# Nanobody variants against a BrnT family toxin

The target is a bacterial BrnT family toxin: MEFEWSEEMRLSTLEVRGIDFVDMQDLFDGRLVLTYDSPRGAEQRWITIGKIDGKFYAVVWTVRIDRIRIISARRARHGEEGRYRMLYD

The starting binder is a 123-residue nanobody: EVQLLESGGGEVQPGGSLRLSCAASGFTSDRDVDSWYRQAPGKQREWVSTIWGNGNTNYAESVKGRFTISRDNAKNTLYLQMSSLRAEDTAVYYCARFPFRDSGGRVNLKFVWGQGTLVTVKP

In silico complex, binder last:
Amino acid sequence: MEFEWSEEMRLSTLEVRGIDFVDMQDLFDGRLVLTYDSPRGAEQRWITIGKIDGKFYAVVWTVRIDRIRIISARRARHGEEGRYRMLYD
Amino acid sequence: EVQLLESGGGEVQPGGSLRLSCAASGFTSDRDVDSWYRQAPGKQREWVSTIWGNGNTNYAESVKGRFTISRDNAKNTLYLQMSSLRAEDTAVYYCARFPFRDSGGRVNLKFVWGQGTLVTVKP
Repeated sequence: MEFEWSEEMRLSTLEVRGIDFVDMQDLFDGRLVLTYDSPRGAEQRWITIGKIDGKFYAVVWTVRIDRIRIISARRARHGEEGRYRMLYD
Repeated sequence: EVQLLESGGGEVQPGGSLRLSCAASGFTSDRDVDSWYRQAPGKQREWVSTIWGNGNTNYAESVKGRFTISRDNAKNTLYLQMSSLRAEDTAVYYCARFPFRDSGGRVNLKFVWGQGTLVTVKP
């Protein structure tokens, strides 16, 4: 699985939120996740909620050619975490 | 439980045309991203074309202008119309879906691959 992102966005997200897009690749390794459509204009996007090292994250992404493009990342909201736990715990 | 099955491969003369089909079975969605890949003998599998859930399309530079990807959501079928075929287009062609929806409607983040269909462009 190949990944890409804006390096400027990666560094900004790391600086402001303490979240590195590099680490968010773990959500795509086959672990249990929740994924929702998140279309924006002409671009099809998705939001994936999942657990990395005991913490829950939300990643907005799309597919470009043959790569996953990570657009943004944040900590999951309480309701998002709750939905994950109801399905999988 | 989504399964993909390619068809339409065969032998063709240089400059000829073929239409490949990829039939999807199991749960399907018009929001999935479908692609064609190909693998020539002794080479790595390479990307050919993608159609996104919103209908946008992209092509590898080597096939742009000669190949057209399309999808018929009513038939759950992905197509690759190939024209102006060349010897270097000889390969096994695979369809792939990413992400896909399973029978429960959940979105899975794993590629689903077809078995492949051989296209041979005679010298």

Residues are numbered sequentially along each chain, not by an antibody scheme. Every structure and binding outcome here is a computed prediction, and nothing has been measured in the lab.

The site spans target strands carrying T35, D37, W46, W61, V63 and I68, along with helix residue F28 and loop residues such as M1, A42, Q44, I65 and D66. The nanobody meets it with its binding loops (CDR1, CDR2 and CDR3) and part of its framework. Each mutant is made from, and compared with, the best design so far, called the parent sequence.

1. Problem: The binder's F111, in CDR3, rests against target M1. Should F111S be a priority when choosing binders to make? Solution: Yes, predicted binding rises sharply, and this mutant becomes the parent sequence. The serine has no lasting target contact, and binder Y37 leaves target D66. However, the backbones of binder R31 and G53 gain hydrogen bonds to target Q44, and binder V107 reaches target W46. Removing the ring may let the loops settle more closely.

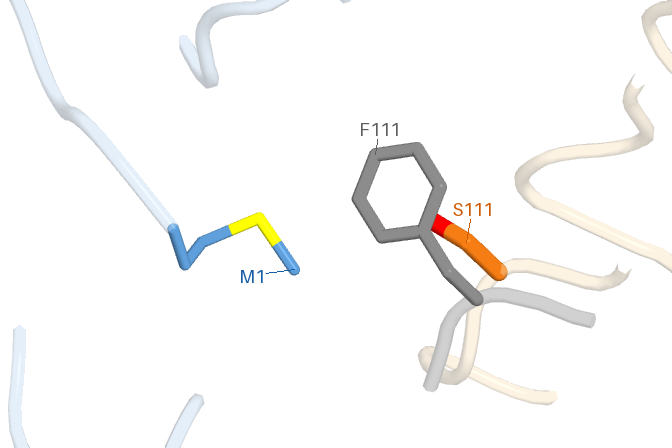
F111S beside target M1, with the old side chain in gray, the new one in orange and the target in blue. Throughout, dashed lines are the polar contacts of just the one model drawn; the text counts only contacts that most of the models share.

2. Problem: F98 in CDR3 nestles among target M1, W61, V63 and I68. Which way does predicted binding move with F98M? Solution: Steeply downward. The mutant has no reliable bound structure, so its contacts are unknown. Methionine is also hydrophobic, but its flexible chain probably cannot fill this patch as a broad, flat ring does.

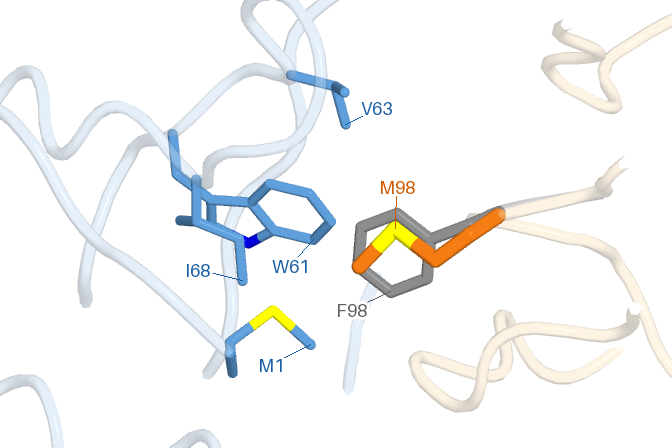
F98M with target M1, W61, V63 and I68.

3. Problem: V107 in CDR3 lies against target T35 and W46. Is the V107L mutant expected to bind more strongly or more weakly? Solution: Much more weakly, by prediction. It cannot be placed on the target with confidence. Leucine reaches farther than valine and may be too long for the space above these strands.

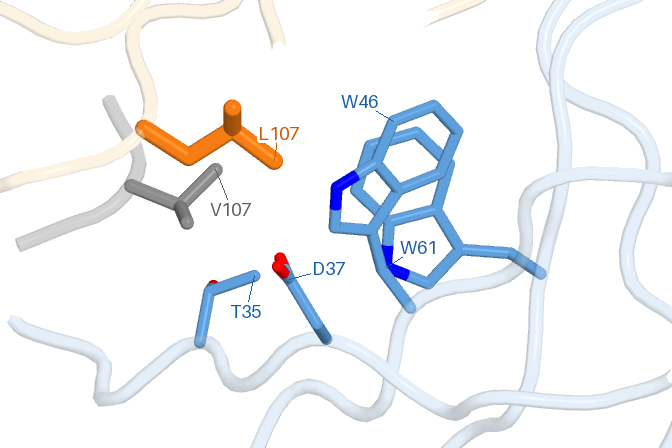
V107L with target T35, D37, W46 and W61.

4. Problem: In the parent sequence, W52 in CDR2 contacts target Q44, W46 and V63. Does W52D deserve priority? Solution: Yes, computed binding improves greatly, and the parent sequence now carries F111S+W52D. The aspartate only grazes target Q44. Binder Y37 regains target D66 but loses a hydrogen bond to the backbone of target I65, and binder R31 loses its salt bridge to target D37. These contacts do not explain the gain, though a small, charged residue may suit the shape of CDR2 better.

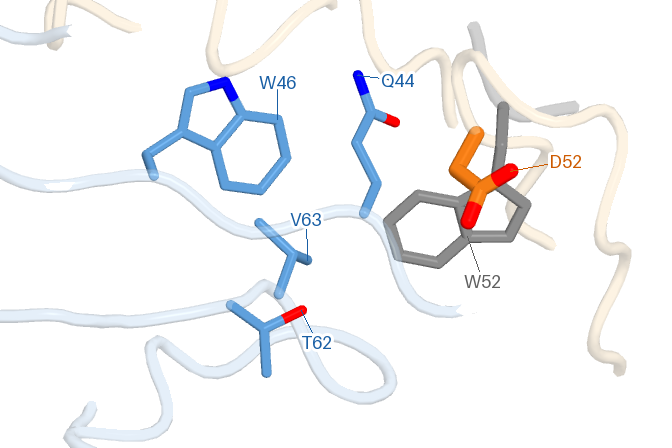
W52D with target Q44, W46, T62 and V63.

5. Problem: P99 in CDR3 sits against target W46 and W61. In which direction does P99L take modelled binding? Solution: Far downward. No dependable arrangement of the complex emerges. Proline both restrains the backbone and offers a compact ring that packs well against tryptophans, and leucine probably gives up both advantages.

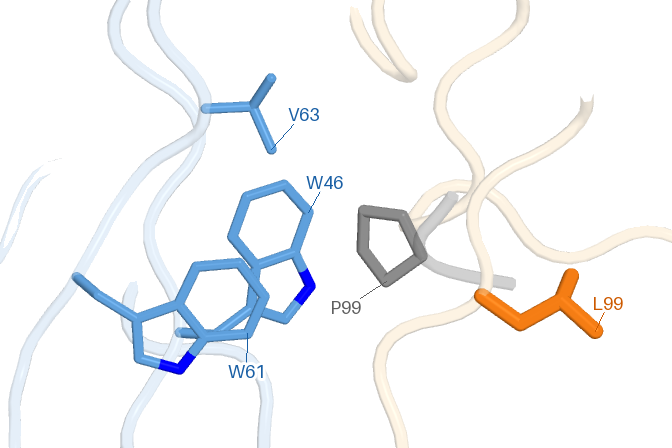
P99L laid onto the parent's pose, with target W46, W61 and V63.

6. Problem: The binder's D52 makes only light contact with target Q44. Which word fits predicted binding for D52N, stronger or weaker? Solution: Weaker, by a wide margin. The nanobody shifts, the asparagine finds no consistent partner, and binder R31 and G53 lose their backbone hydrogen bonds to target Q44. Since the two side chains are nearly the same size, the negative charge may be what helps position the loops.

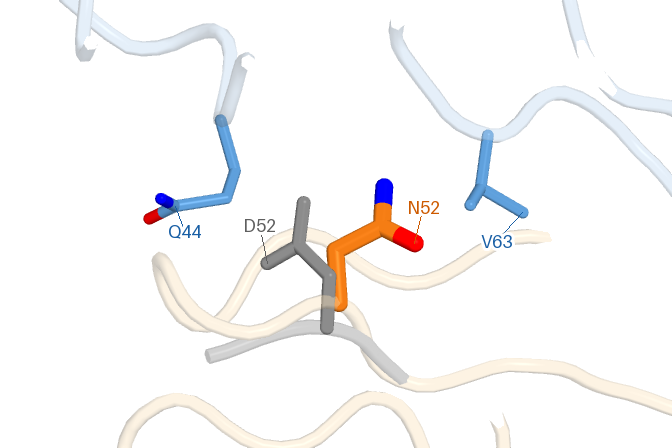
D52N with target Q44 and V63.

7. Problem: The ring of binder F98 touches target M1, W61, V63 and I68. Is F98P worth prioritizing? Solution: No, expected binding falls a long way. The prediction settles on no trustworthy complex. Proline lacks the reach of phenylalanine, so it probably leaves this hydrophobic patch uncovered, and it may also distort CDR3.

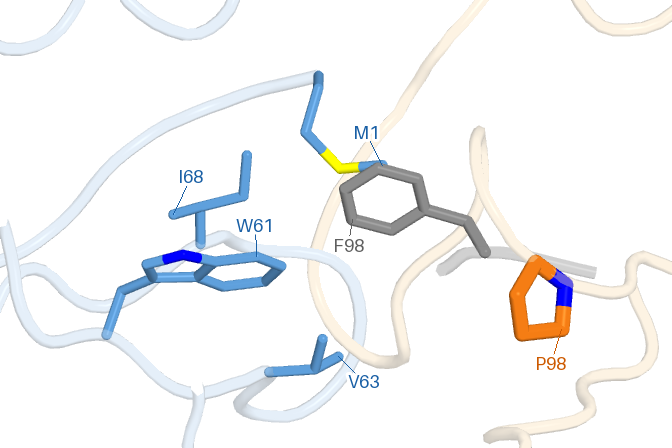
F98P laid onto the parent's pose, with target M1, W61, V63 and I68.

8. Problem: L109 in CDR3 is tucked against the target's F28, V33, T35 and W61. Where does predicted binding go with L109N? Solution: Sharply down. The binder moves on the target, and the asparagine merely brushes target M1 and F28. Although close to leucine in shape, it ends in a polar amide that is probably costly to bury on this mostly oily surface.

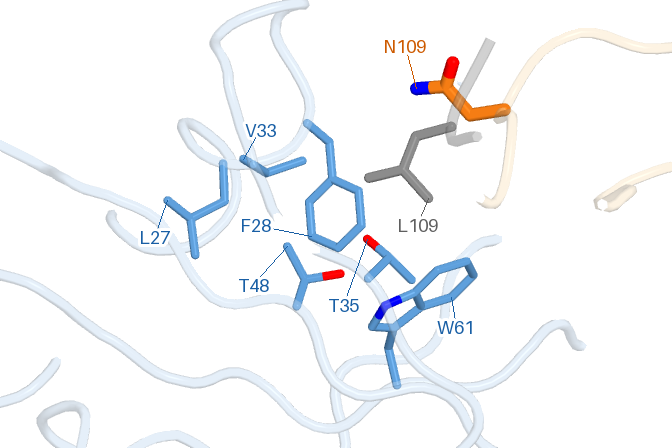
L109N with target L27, F28, V33, T35, T48 and W61.

9. Problem: The same leucine, with its contacts to target F28, V33, T35 and W61, is replaced in L109P. Is computed binding stronger or weaker? Solution: Far weaker. The binder's placement is too uncertain to read contacts from. Proline is nonpolar, but it curls back onto its own backbone and likely cannot extend into the space that leucine fills.

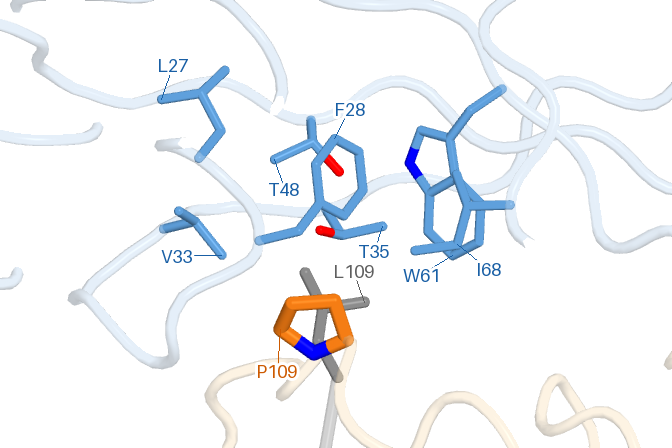
L109P among target residues including F28, V33, T35 and W61.

10. Problem: T50 in CDR2 just skims target I65. Should T50W move up the queue of binders to make? Solution: No, predicted binding drops heavily. There is no convincing bound structure to inspect. A light contact need not mean spare room, and tryptophan may crowd either the target loop or neighboring binder residues.

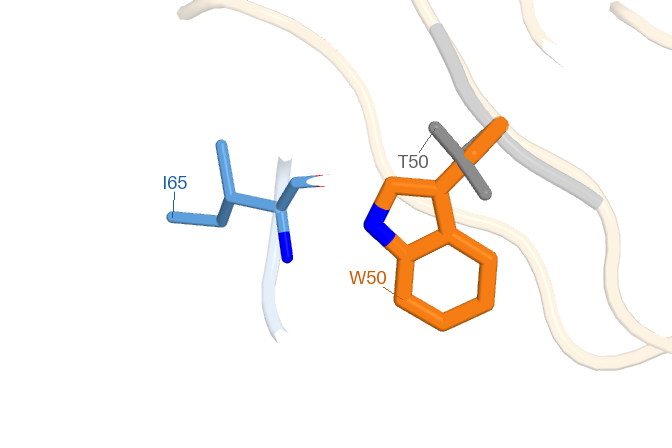
T50W laid onto the parent's pose, with target I65.

11. Problem: L109I puts an isomer in place of the binder leucine that meets target F28, V33, T35 and W61. Which way does modelled binding move? Solution: Downward, and by a lot. The bound arrangement is left unresolved. Isoleucine is similarly hydrophobic but branches right next to the backbone, which suggests that shape matters here as well as chemistry.

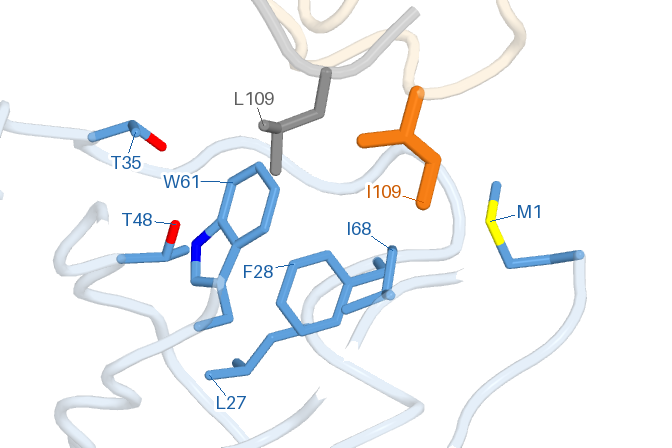
L109I among target residues including F28, T35, W61 and I68.

12. Problem: R101 in CDR3 forms a salt bridge with target D37. Does R101K make predicted binding stronger or weaker? Solution: Neither, it is about equal, and the parent sequence keeps arginine. Lysine makes the same salt bridge, so either positively charged side chain appears able to serve.

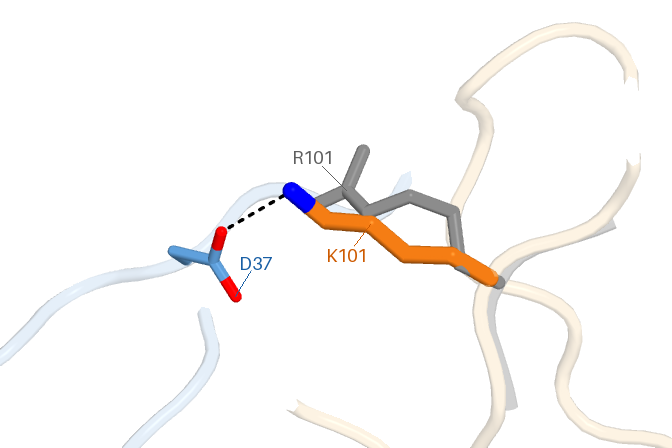
R101K with target D37.

13. Problem: R31 in CDR1 hydrogen bonds through its backbone to target Q44. Is R31Y a mutant to prioritize? Solution: No, computed binding is much poorer. Tyrosine keeps that bond, but binder N56 loses its hydrogen bond to the backbone of target A42. The local contact does not account for the drop, so the lost charge or the added ring may act indirectly.

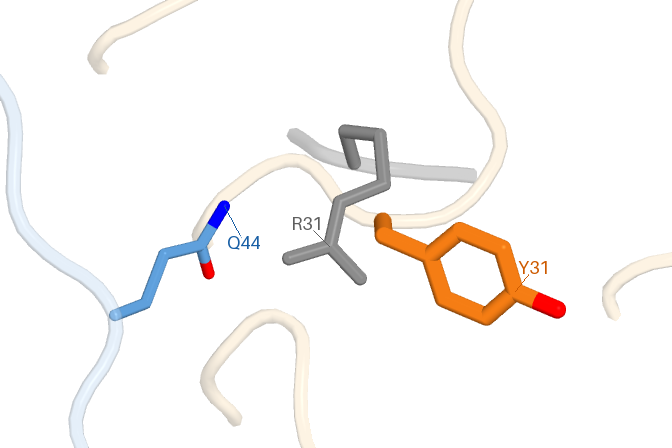
R31Y with target Q44.

14. Problem: Binder P99 lies against the rings of target W46 and W61. Where does P99V send expected binding? Solution: A long way down. The complex cannot be modelled with any assurance. Valine is nearer to proline in size than leucine is, so the likelier requirement is proline's ring and the backbone shape it imposes.

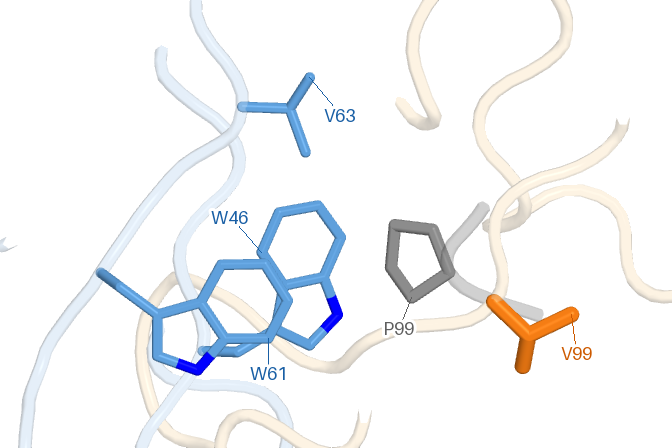
P99V laid onto the parent's pose, with target W46, W61 and V63.

15. Problem: Binder F98 covers target M1, W61, V63 and I68. Is the prediction for F98L stronger or weaker binding? Solution: Much weaker. No well-defined binding position emerges. Taken with the methionine and proline replacements, this suggests that the patch needs the size and flatness of an aromatic ring.

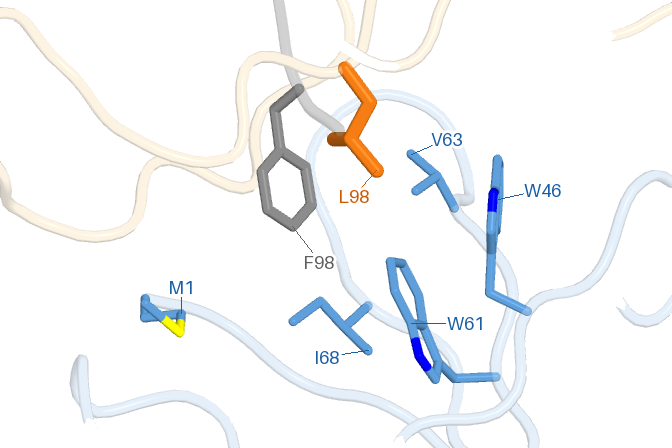
F98L with target M1, W46, W61, V63 and I68.

16. Problem: G53 in CDR2 makes a backbone hydrogen bond to target Q44. Does G53A merit priority? Solution: No, modelled binding falls steeply. The resulting structure is too doubtful to show what becomes of that bond. Even a methyl group may be too much here, or the loop may need backbone angles that only glycine adopts easily.

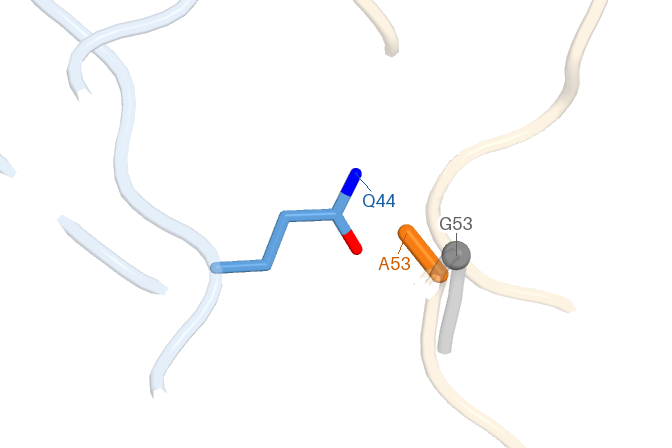
G53A laid onto the parent's pose, with target Q44.

17. Problem: Binder L109 contacts target F28, V33, T35 and W61. In which direction does predicted binding move with L109F? Solution: It stays about flat, and the parent sequence keeps leucine. The new ring meets target F28, W61 and I68. Binder R31 takes over the salt bridge to target D37 from binder R101, and binder D52 and N54 settle against target Q44. Meanwhile, binder Y37 and F98 lose touch with target D66 and W61, respectively. These gains and losses plausibly cancel.

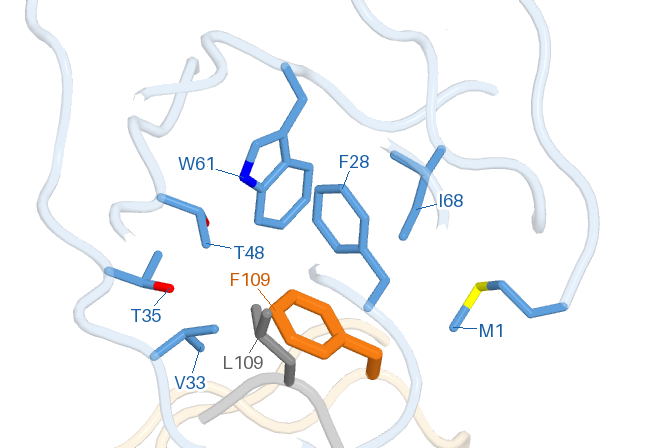
L109F among target residues including F28, V33, T35, W61 and I68.

The best design of the series is F111S+W52D: EVQLLESGGGEVQPGGSLRLSCAASGFTSDRDVDSWYRQAPGKQREWVSTIDGNGNTNYAESVKGRFTISRDNAKNTLYLQMSSLRAEDTAVYYCARFPFRDSGGRVNLKSVWGQGTLVTVKP

It is predicted to bind far better than the starting nanobody, with moderate confidence in the modelled interface. Both replacements exchange a large aromatic side chain for a small polar one that makes little contact with the target.

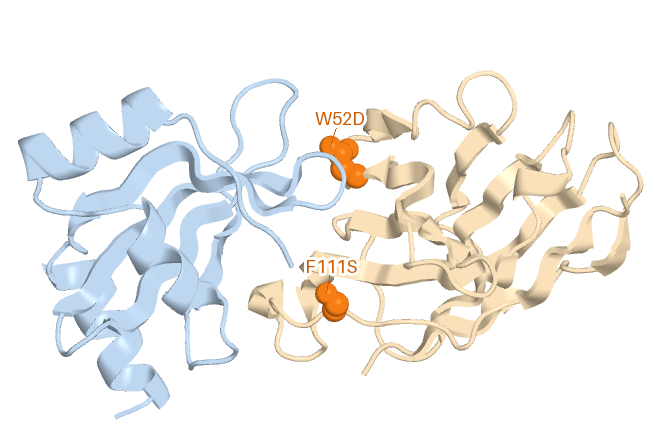
The whole final complex, with the target in pale blue, the binder in pale orange and the changed side chains, D52 and S111, as orange spheres.

What does this target want from a binder? The predictions favor a closely fitted hydrophobic CDR3 over the surface around target W46 and W61. In the binder, that means phenylalanine at 98, proline at 99, compact valine at 107, and leucine or phenylalanine at 109. Beside this core, either arginine or lysine at 101 can pair with target D37.

The predictions also favor keeping binder R31 and G53, whose backbones bond to target Q44, along with aspartate at 52 and serine at 111. Other modelled contacts are untested by replacement. Binder N54 and N56 bond to the backbone of target A42, binder R106 bonds to target Y88, and binder V33 touches target W46. In the framework, Y37 meets target D66, and W47 meets target I65 and D66.

The binder choices that the predictions disfavor are tryptophan at 50 or 52, asparagine at 52, alanine at 53, tyrosine at 31 and phenylalanine at 111. In the core, they argue against losing the aromatic ring at 98 or the proline at 99, lengthening 107, or putting asparagine, proline or isoleucine at 109. On this surface, even a swap between similar hydrophobic residues can carry a large predicted cost.